# Designing a nanobody against a bacterial heavy metal-binding domain protein

The target is a heavy metal-binding domain-containing protein from Pseudomonadota, possibly one domain of a longer chain. Its site combines β-strands with an adjoining helix and offers both aromatic and acidic side chains.

Target sequence: MNIITADTLPNNMRIKEIHGIIETTYPIEISKKGFIRGLVERNKNEHQEAYDNFVNSAKELGNGNTIYGVKISTAIGSFSNGTYLYITYYGTIATTEIIE

Starting nanobody: QVQLVESGGGSVQAGGSLRLSCAASGYTSDNVTFGWFRQAPGKEREGVAALYKRLDITYYADSVKGRFTVSLDNAKNTVYLQMNSLKPEDTALYYCAATHTFLPEDRVFSRYSYWGQGTQVTVSA

The 125-residue binder is numbered sequentially, not by an antibody scheme. Every structure and change in binding here is computed rather than measured. Each variant is built on the best design so far, initially the starting nanobody, and all mutations are in the binder.

## Variant 1

Q: With N to A at position 31 and I to M at position 57, is binding predicted to be tighter or looser?

A: Looser, with no reliable pose. In CDR1, N31 lies against target Y26 and hydrogen-bonds to target N53, a bond alanine's side chain cannot make. CDR2's I57 only grazes target Y84, so position 31 is the likelier cause.

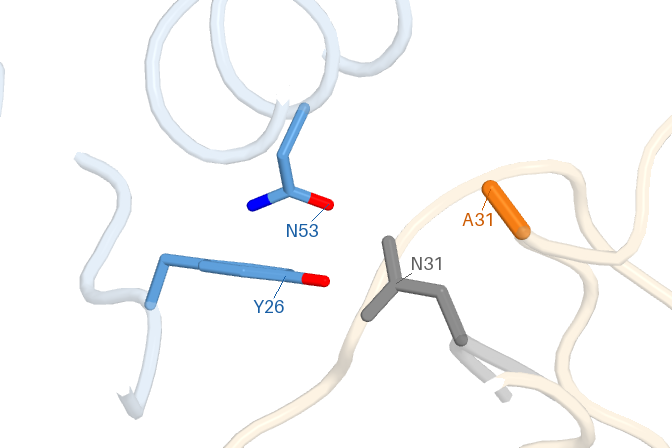
N to A at position 31 beside target Y26 and N53, with the old side chain gray, the new orange and target residues blue. These views use one predicted model apiece and draw its polar contacts as dashes; the discussion ignores those that don't recur across predictions.

## Variant 2

Q: Do Y to F at position 52, L to R at position 55 and Y to F at position 114 make a stronger or weaker predicted binder?

A: Neither; it is about on par and is not kept. The pose shifts, and CDR2's ring at 52 moves from target P27 to Y26. R55 trades leucine's packing on target P27 and Y84 for salt bridges to E46 and E49. CDR3's F114 touches target E60 but lacks the hydroxyl that bonded to it. Gains and losses appear to cancel.

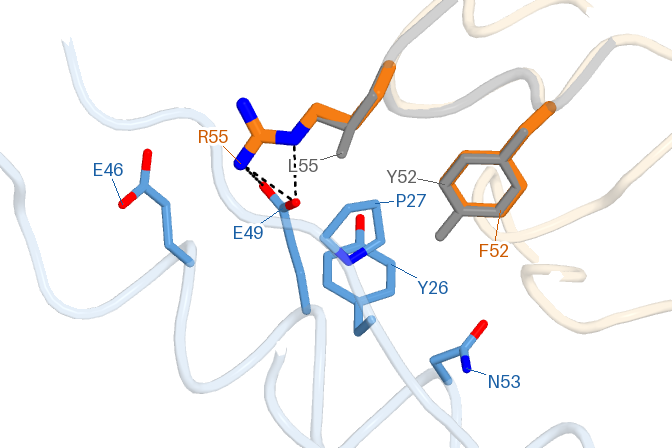
L to R at position 55 and Y to F at position 52, with the old binder overlaid on the new pose, near target Y26, P27, E46 and E49.

## Variant 3

Q: Is modelled binding enhanced by Y to W at position 52 and T to A at position 99?

A: No, it is greatly diminished, and the pose is uncertain. Binder Y52 rests on target P27, where tryptophan may be too bulky. CDR3's T99 has no steady target contact but could support its loop.

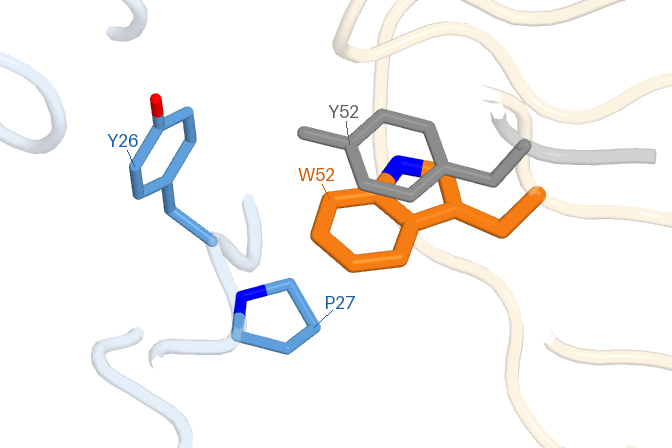
Y to W at position 52 near target Y26 and P27.

## Variant 4

Q: Do R to N at position 54 and D to L at position 56 improve predicted recognition of the target?

A: No, recognition worsens sharply, with no dependable pose. CDR2's R54 packs against target Y26 and hydrogen-bonds to both Y26 and the P27 backbone. Asparagine is probably too short to do all this. Binder D56 has no steady contact to lose.

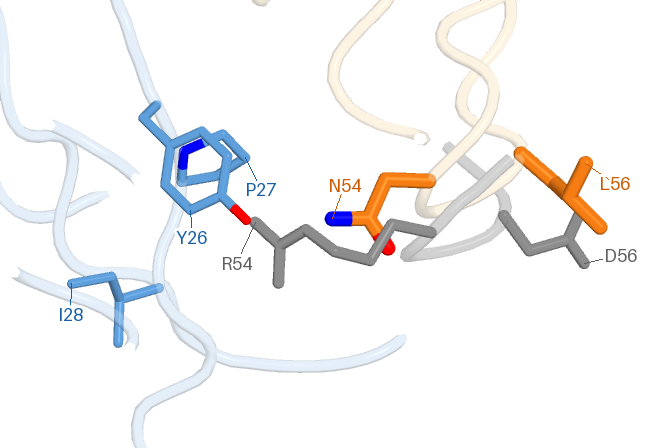
R to N at position 54 and D to L at position 56 near target Y26, P27 and I28.

## Variant 5

Q: What binding outcome is expected from Y to S at position 52 and F to L at position 102?

A: Likely much impaired, with no clear placement. Binder Y52 covers target P27, and CDR3's F102 covers T25 and P27. Aromatic rings pack well against proline, so removing both may leave it poorly gripped.

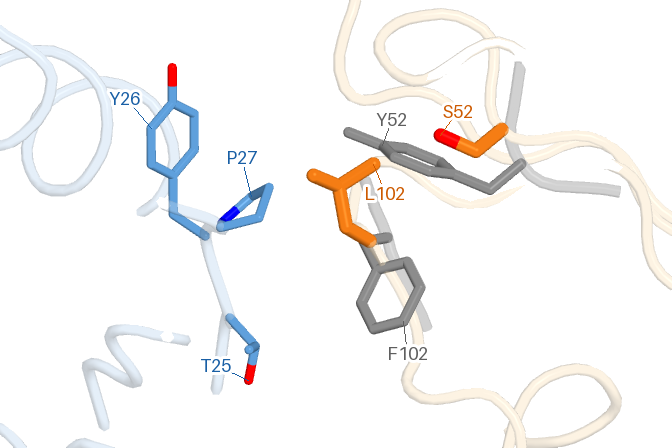
F to L at position 102 and Y to S at position 52 near target T25, Y26 and P27.

## Variant 6

Q: Is the variant with L to Y at position 55 and I to D at position 57 a tighter or looser predicted binder?

A: Far looser, and its pose is unresolved. Binder L55 packs on target P27 and Y84, while I57 brushes Y84. Tyrosine may crowd this nonpolar patch, or aspartate's charge may suit it poorly.

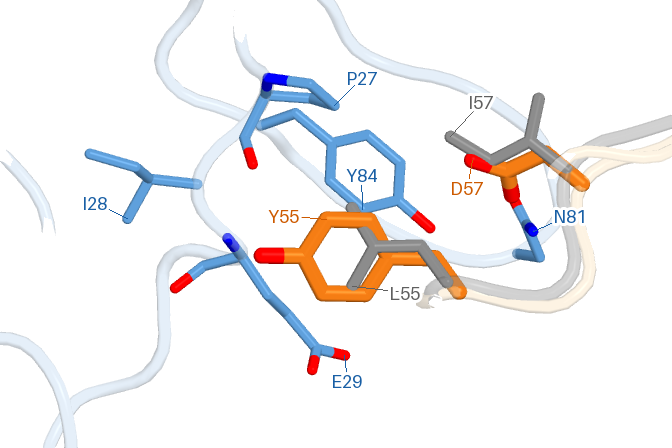
L to Y at position 55 and I to D at position 57, overlaid on the earlier design's pose, near target P27, N81 and Y84.

## Variant 7

Q: Do N to G at position 31 and R to Q at position 107 strengthen or weaken modelled binding?

A: They weaken it. G31 loses the contacts with target Y26 and N53, and neutral Q107 in CDR3 loses the salt bridge to target E23. The pose shifts, taking binder Y52 and R54 off target P27. New contacts, including binder T99's hydrogen bond to target E60, apparently fall short of compensating.

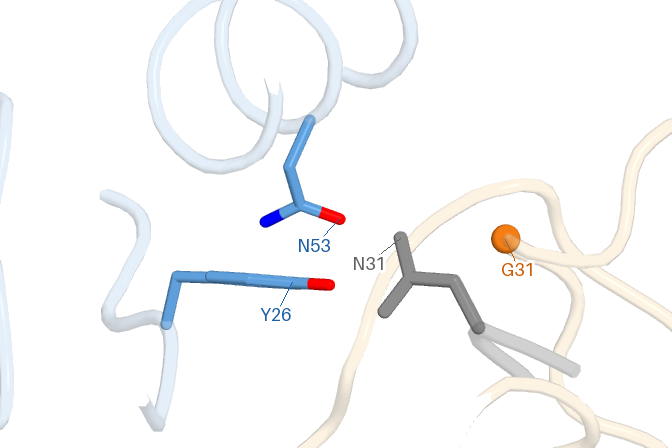
N to G at position 31 near target Y26 and N53.

## Variant 8

Q: Is predicted binding enhanced by R to N at position 54 and R to T at position 107?

A: No, it drops steeply, leaving no trustworthy pose. Binder R54's hold on target Y26 and P27 is removed along with R107's partnership with target E23. This repeat of asparagine at 54 suggests, without proving, that the arginine matters.

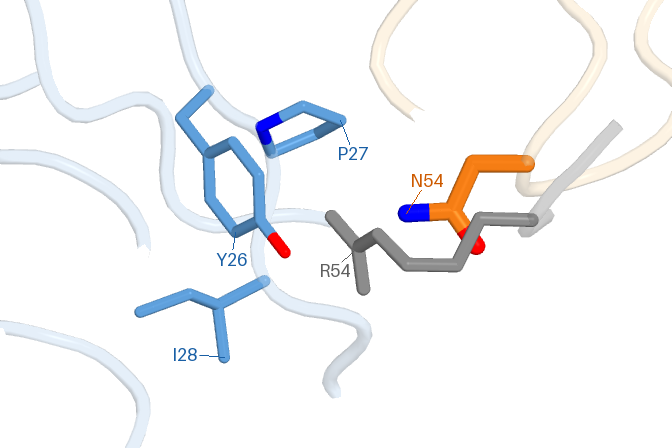
R to N at position 54 beside target Y26, P27 and I28.

## Variant 9

Q: Do R to V at position 54 and R to Y at position 107 improve computed recognition?

A: No, recognition is much worse, and the binder has no settled position. Valine's side chain cannot hydrogen-bond to target Y26 or P27, and tyrosine cannot form a salt bridge with target E23. Either loss could be responsible.

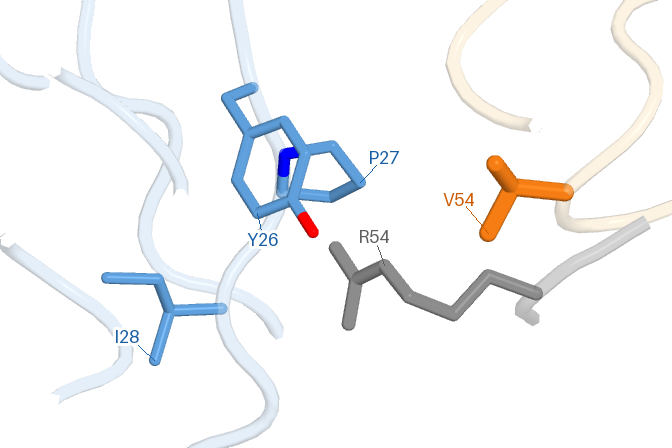
R to V at position 54 near target Y26, P27 and I28.

## Variant 10

Q: How is binding expected to fare with T to N at position 101 and P to F at position 104?

A: Likely comparable, so the starting design stays. CDR3's position 101 gives up its hydrogen bond to target N53, instead bonding to E23 and T25 and touching T24. Position 104 moves from target T25 to F79. The new contacts seem only to replace the old.

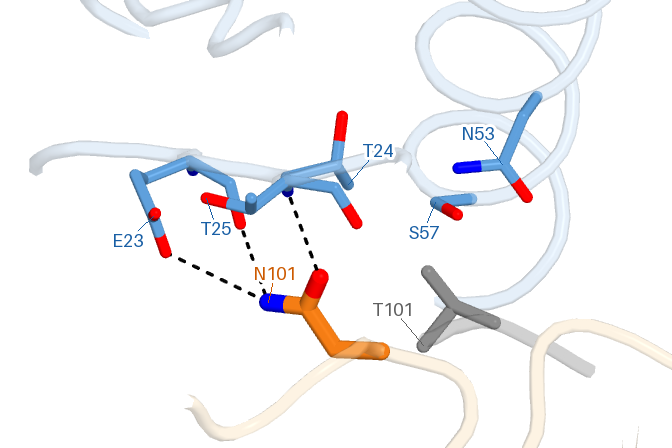
T to N at position 101 among target E23, T24, T25 and N53.

## Variant 11

Q: With L to I at position 55, T to S at position 101 and P to F at position 104, is predicted binding tighter or looser?

A: Tighter, making this the best design so far. I55 preserves the packing on target P27 and Y84. S101 leaves target N53 to touch T24 and hydrogen-bond to the T25 backbone. F104 keeps proline's contact with target T25 and adds Y86. Since variant 10 also has F104, the gain probably depends on the combination.

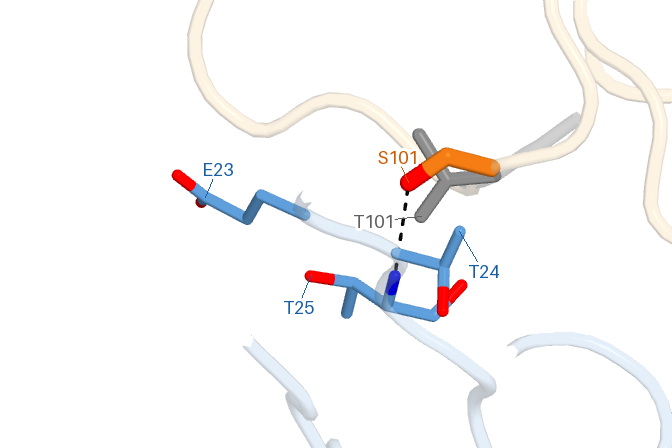
T to S at position 101, with the old binder overlaid on the new pose, near target E23, T24 and T25.

## Variant 12

Q: Do D to P at position 106 and S to N at position 113 give a stronger or weaker modelled binder?

A: Stronger, and both mutations carry forward. In CDR3, N113 reaches target L61, where serine had no steady contact. Binder I55 also gains a backbone hydrogen bond to target N81. Position 106 has no steady contact before or after, though proline might stiffen the loop.

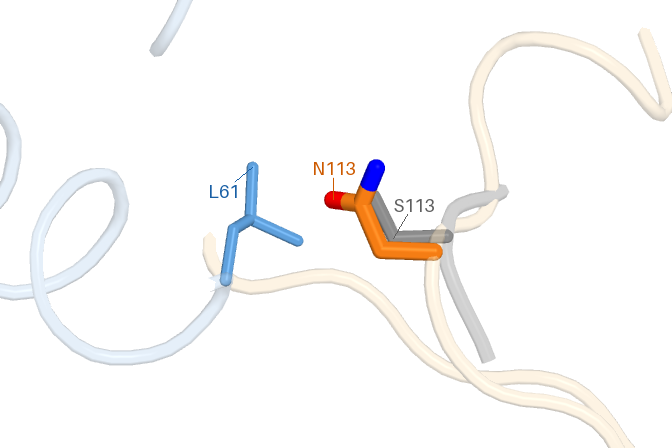
S to N at position 113 near target L61.

## Variant 13

Q: Is computed binding enhanced by I to R at position 55 and F to L at position 102?

A: No, it is diminished. R55 packs on and hydrogen-bonds to target Y84 but loses P27 and the bond to N81. L102 keeps its backbone pairing with target T25 and its packing on T25 and Y86, yet also loses P27. Uncovering that proline is a plausible cost.

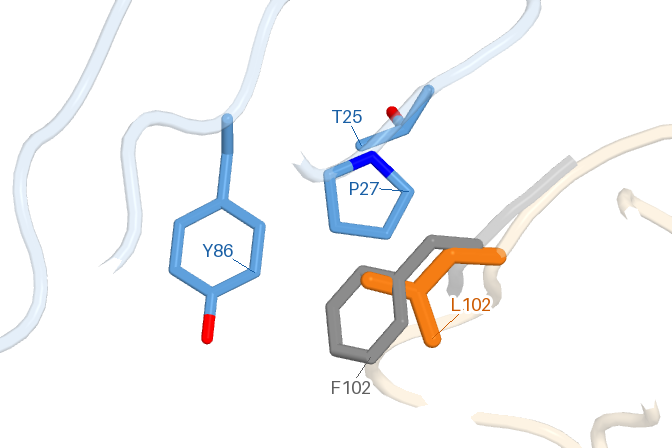
F to L at position 102 near target T25, P27 and Y86.

## Variant 14

Q: Do F to I at position 104 and R to Y at position 111 improve predicted recognition?

A: No, recognition worsens. Smaller I104 no longer packs on target T25 and Y86. CDR3's R111 by now forms a salt bridge with target E23, which uncharged tyrosine cannot keep. Binder I55's bond to target N81 also disappears.

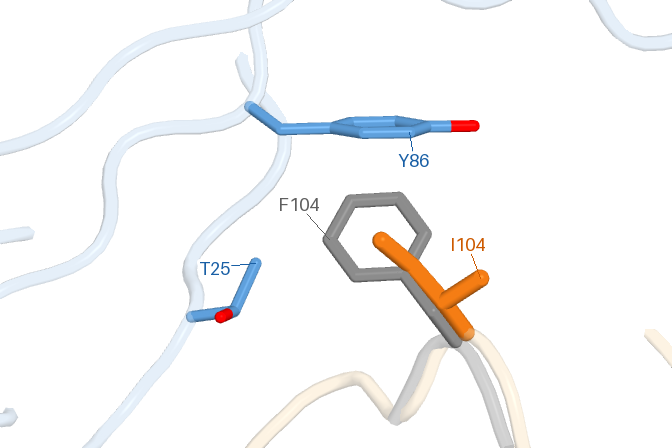
F to I at position 104 near target T25 and Y86.

## Variant 15

Q: What is the expected effect on binding of G to K at position 26 and Y to N at position 52?

A: Likely improved, and this becomes the best design so far. CDR1's K26, like the glycine, only skims target E60. N52 gives up target P27, while binder R54 now packs there and I55 reaches target F79. Binder N31 loses its packing on target N53. CDR2 may settle more closely, but the contacts do not clearly explain the gain.

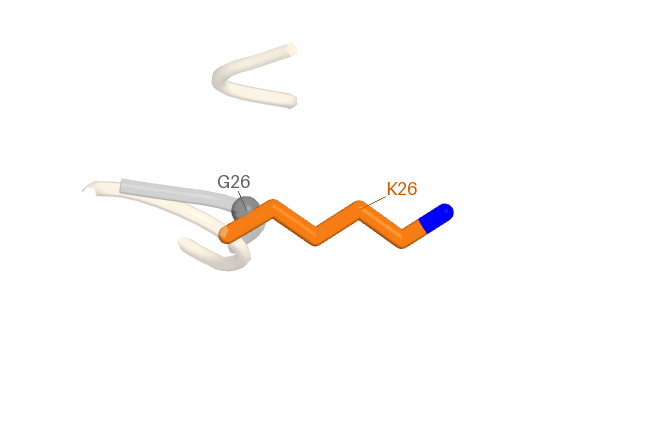
G to K at position 26, with no target residue close enough to be drawn.

## Variant 16

Q: Do R to A at position 54 and N to W at position 113 make predicted binding tighter or looser?

A: Looser. A54 loses both hydrogen bonds and the packing on target Y26, retaining only a faint touch on P27. Binder H100 loses its backbone bond to target N53. W113 extends from target L61 to I22 and S57, but this added packing apparently cannot offset the losses.

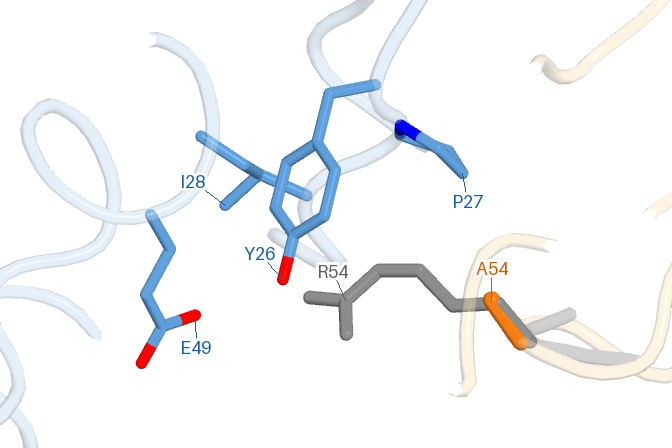
R to A at position 54 near target Y26, P27, I28 and E49.

## What the target wants from a binder

The best design overall is variant 15, which also carries the mutations of variants 11 and 12. It has a confidently modelled interface and is predicted to bind far better than the starting nanobody.

Final sequence: QVQLVESGGGSVQAGGSLRLSCAASKYTSDNVTFGWFRQAPGKEREGVAALNKRIDITYYADSVKGRFTVSLDNAKNTVYLQMNSLKPEDTALYYCAATHSFLFEPRVFSRYNYWGQGTQVTVSA

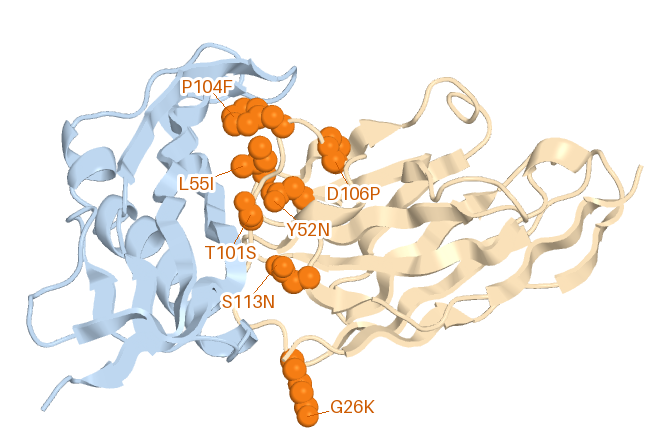
The whole final complex, with the target pale blue, the binder pale orange and side chains that differ from the start as orange spheres.

Because mutations always come in groups, individual preferences are inferences. Around target Y26 and P27, the predictions favor binder R54, which both packs and hydrogen-bonds, and N31, which also bonds to target N53. Every variant replacing either fares worse.

Across target T25, P27, F79, Y84 and Y86, they favor nonpolar coverage: branched I55 and aromatic F102 and F104. Small, polar S101 and the backbone of F102 add hydrogen bonds to the target's T25 backbone.

At the edges, they favor an arginine, here binder R111, opposite target E23. Binder H100 and Y114 hydrogen-bond to target E60, and N113 touches target L61. The roles of binder K26, N52 and P106 remain unclear.

The predictions argue against shortening binder residues 31 or 54, replacing the rings at 102 or 104 with aliphatic side chains, or leaving target E23 without a positive partner. Position 52 can do without its ring in the final design, where binder R54, I55 and F102 all cover target P27.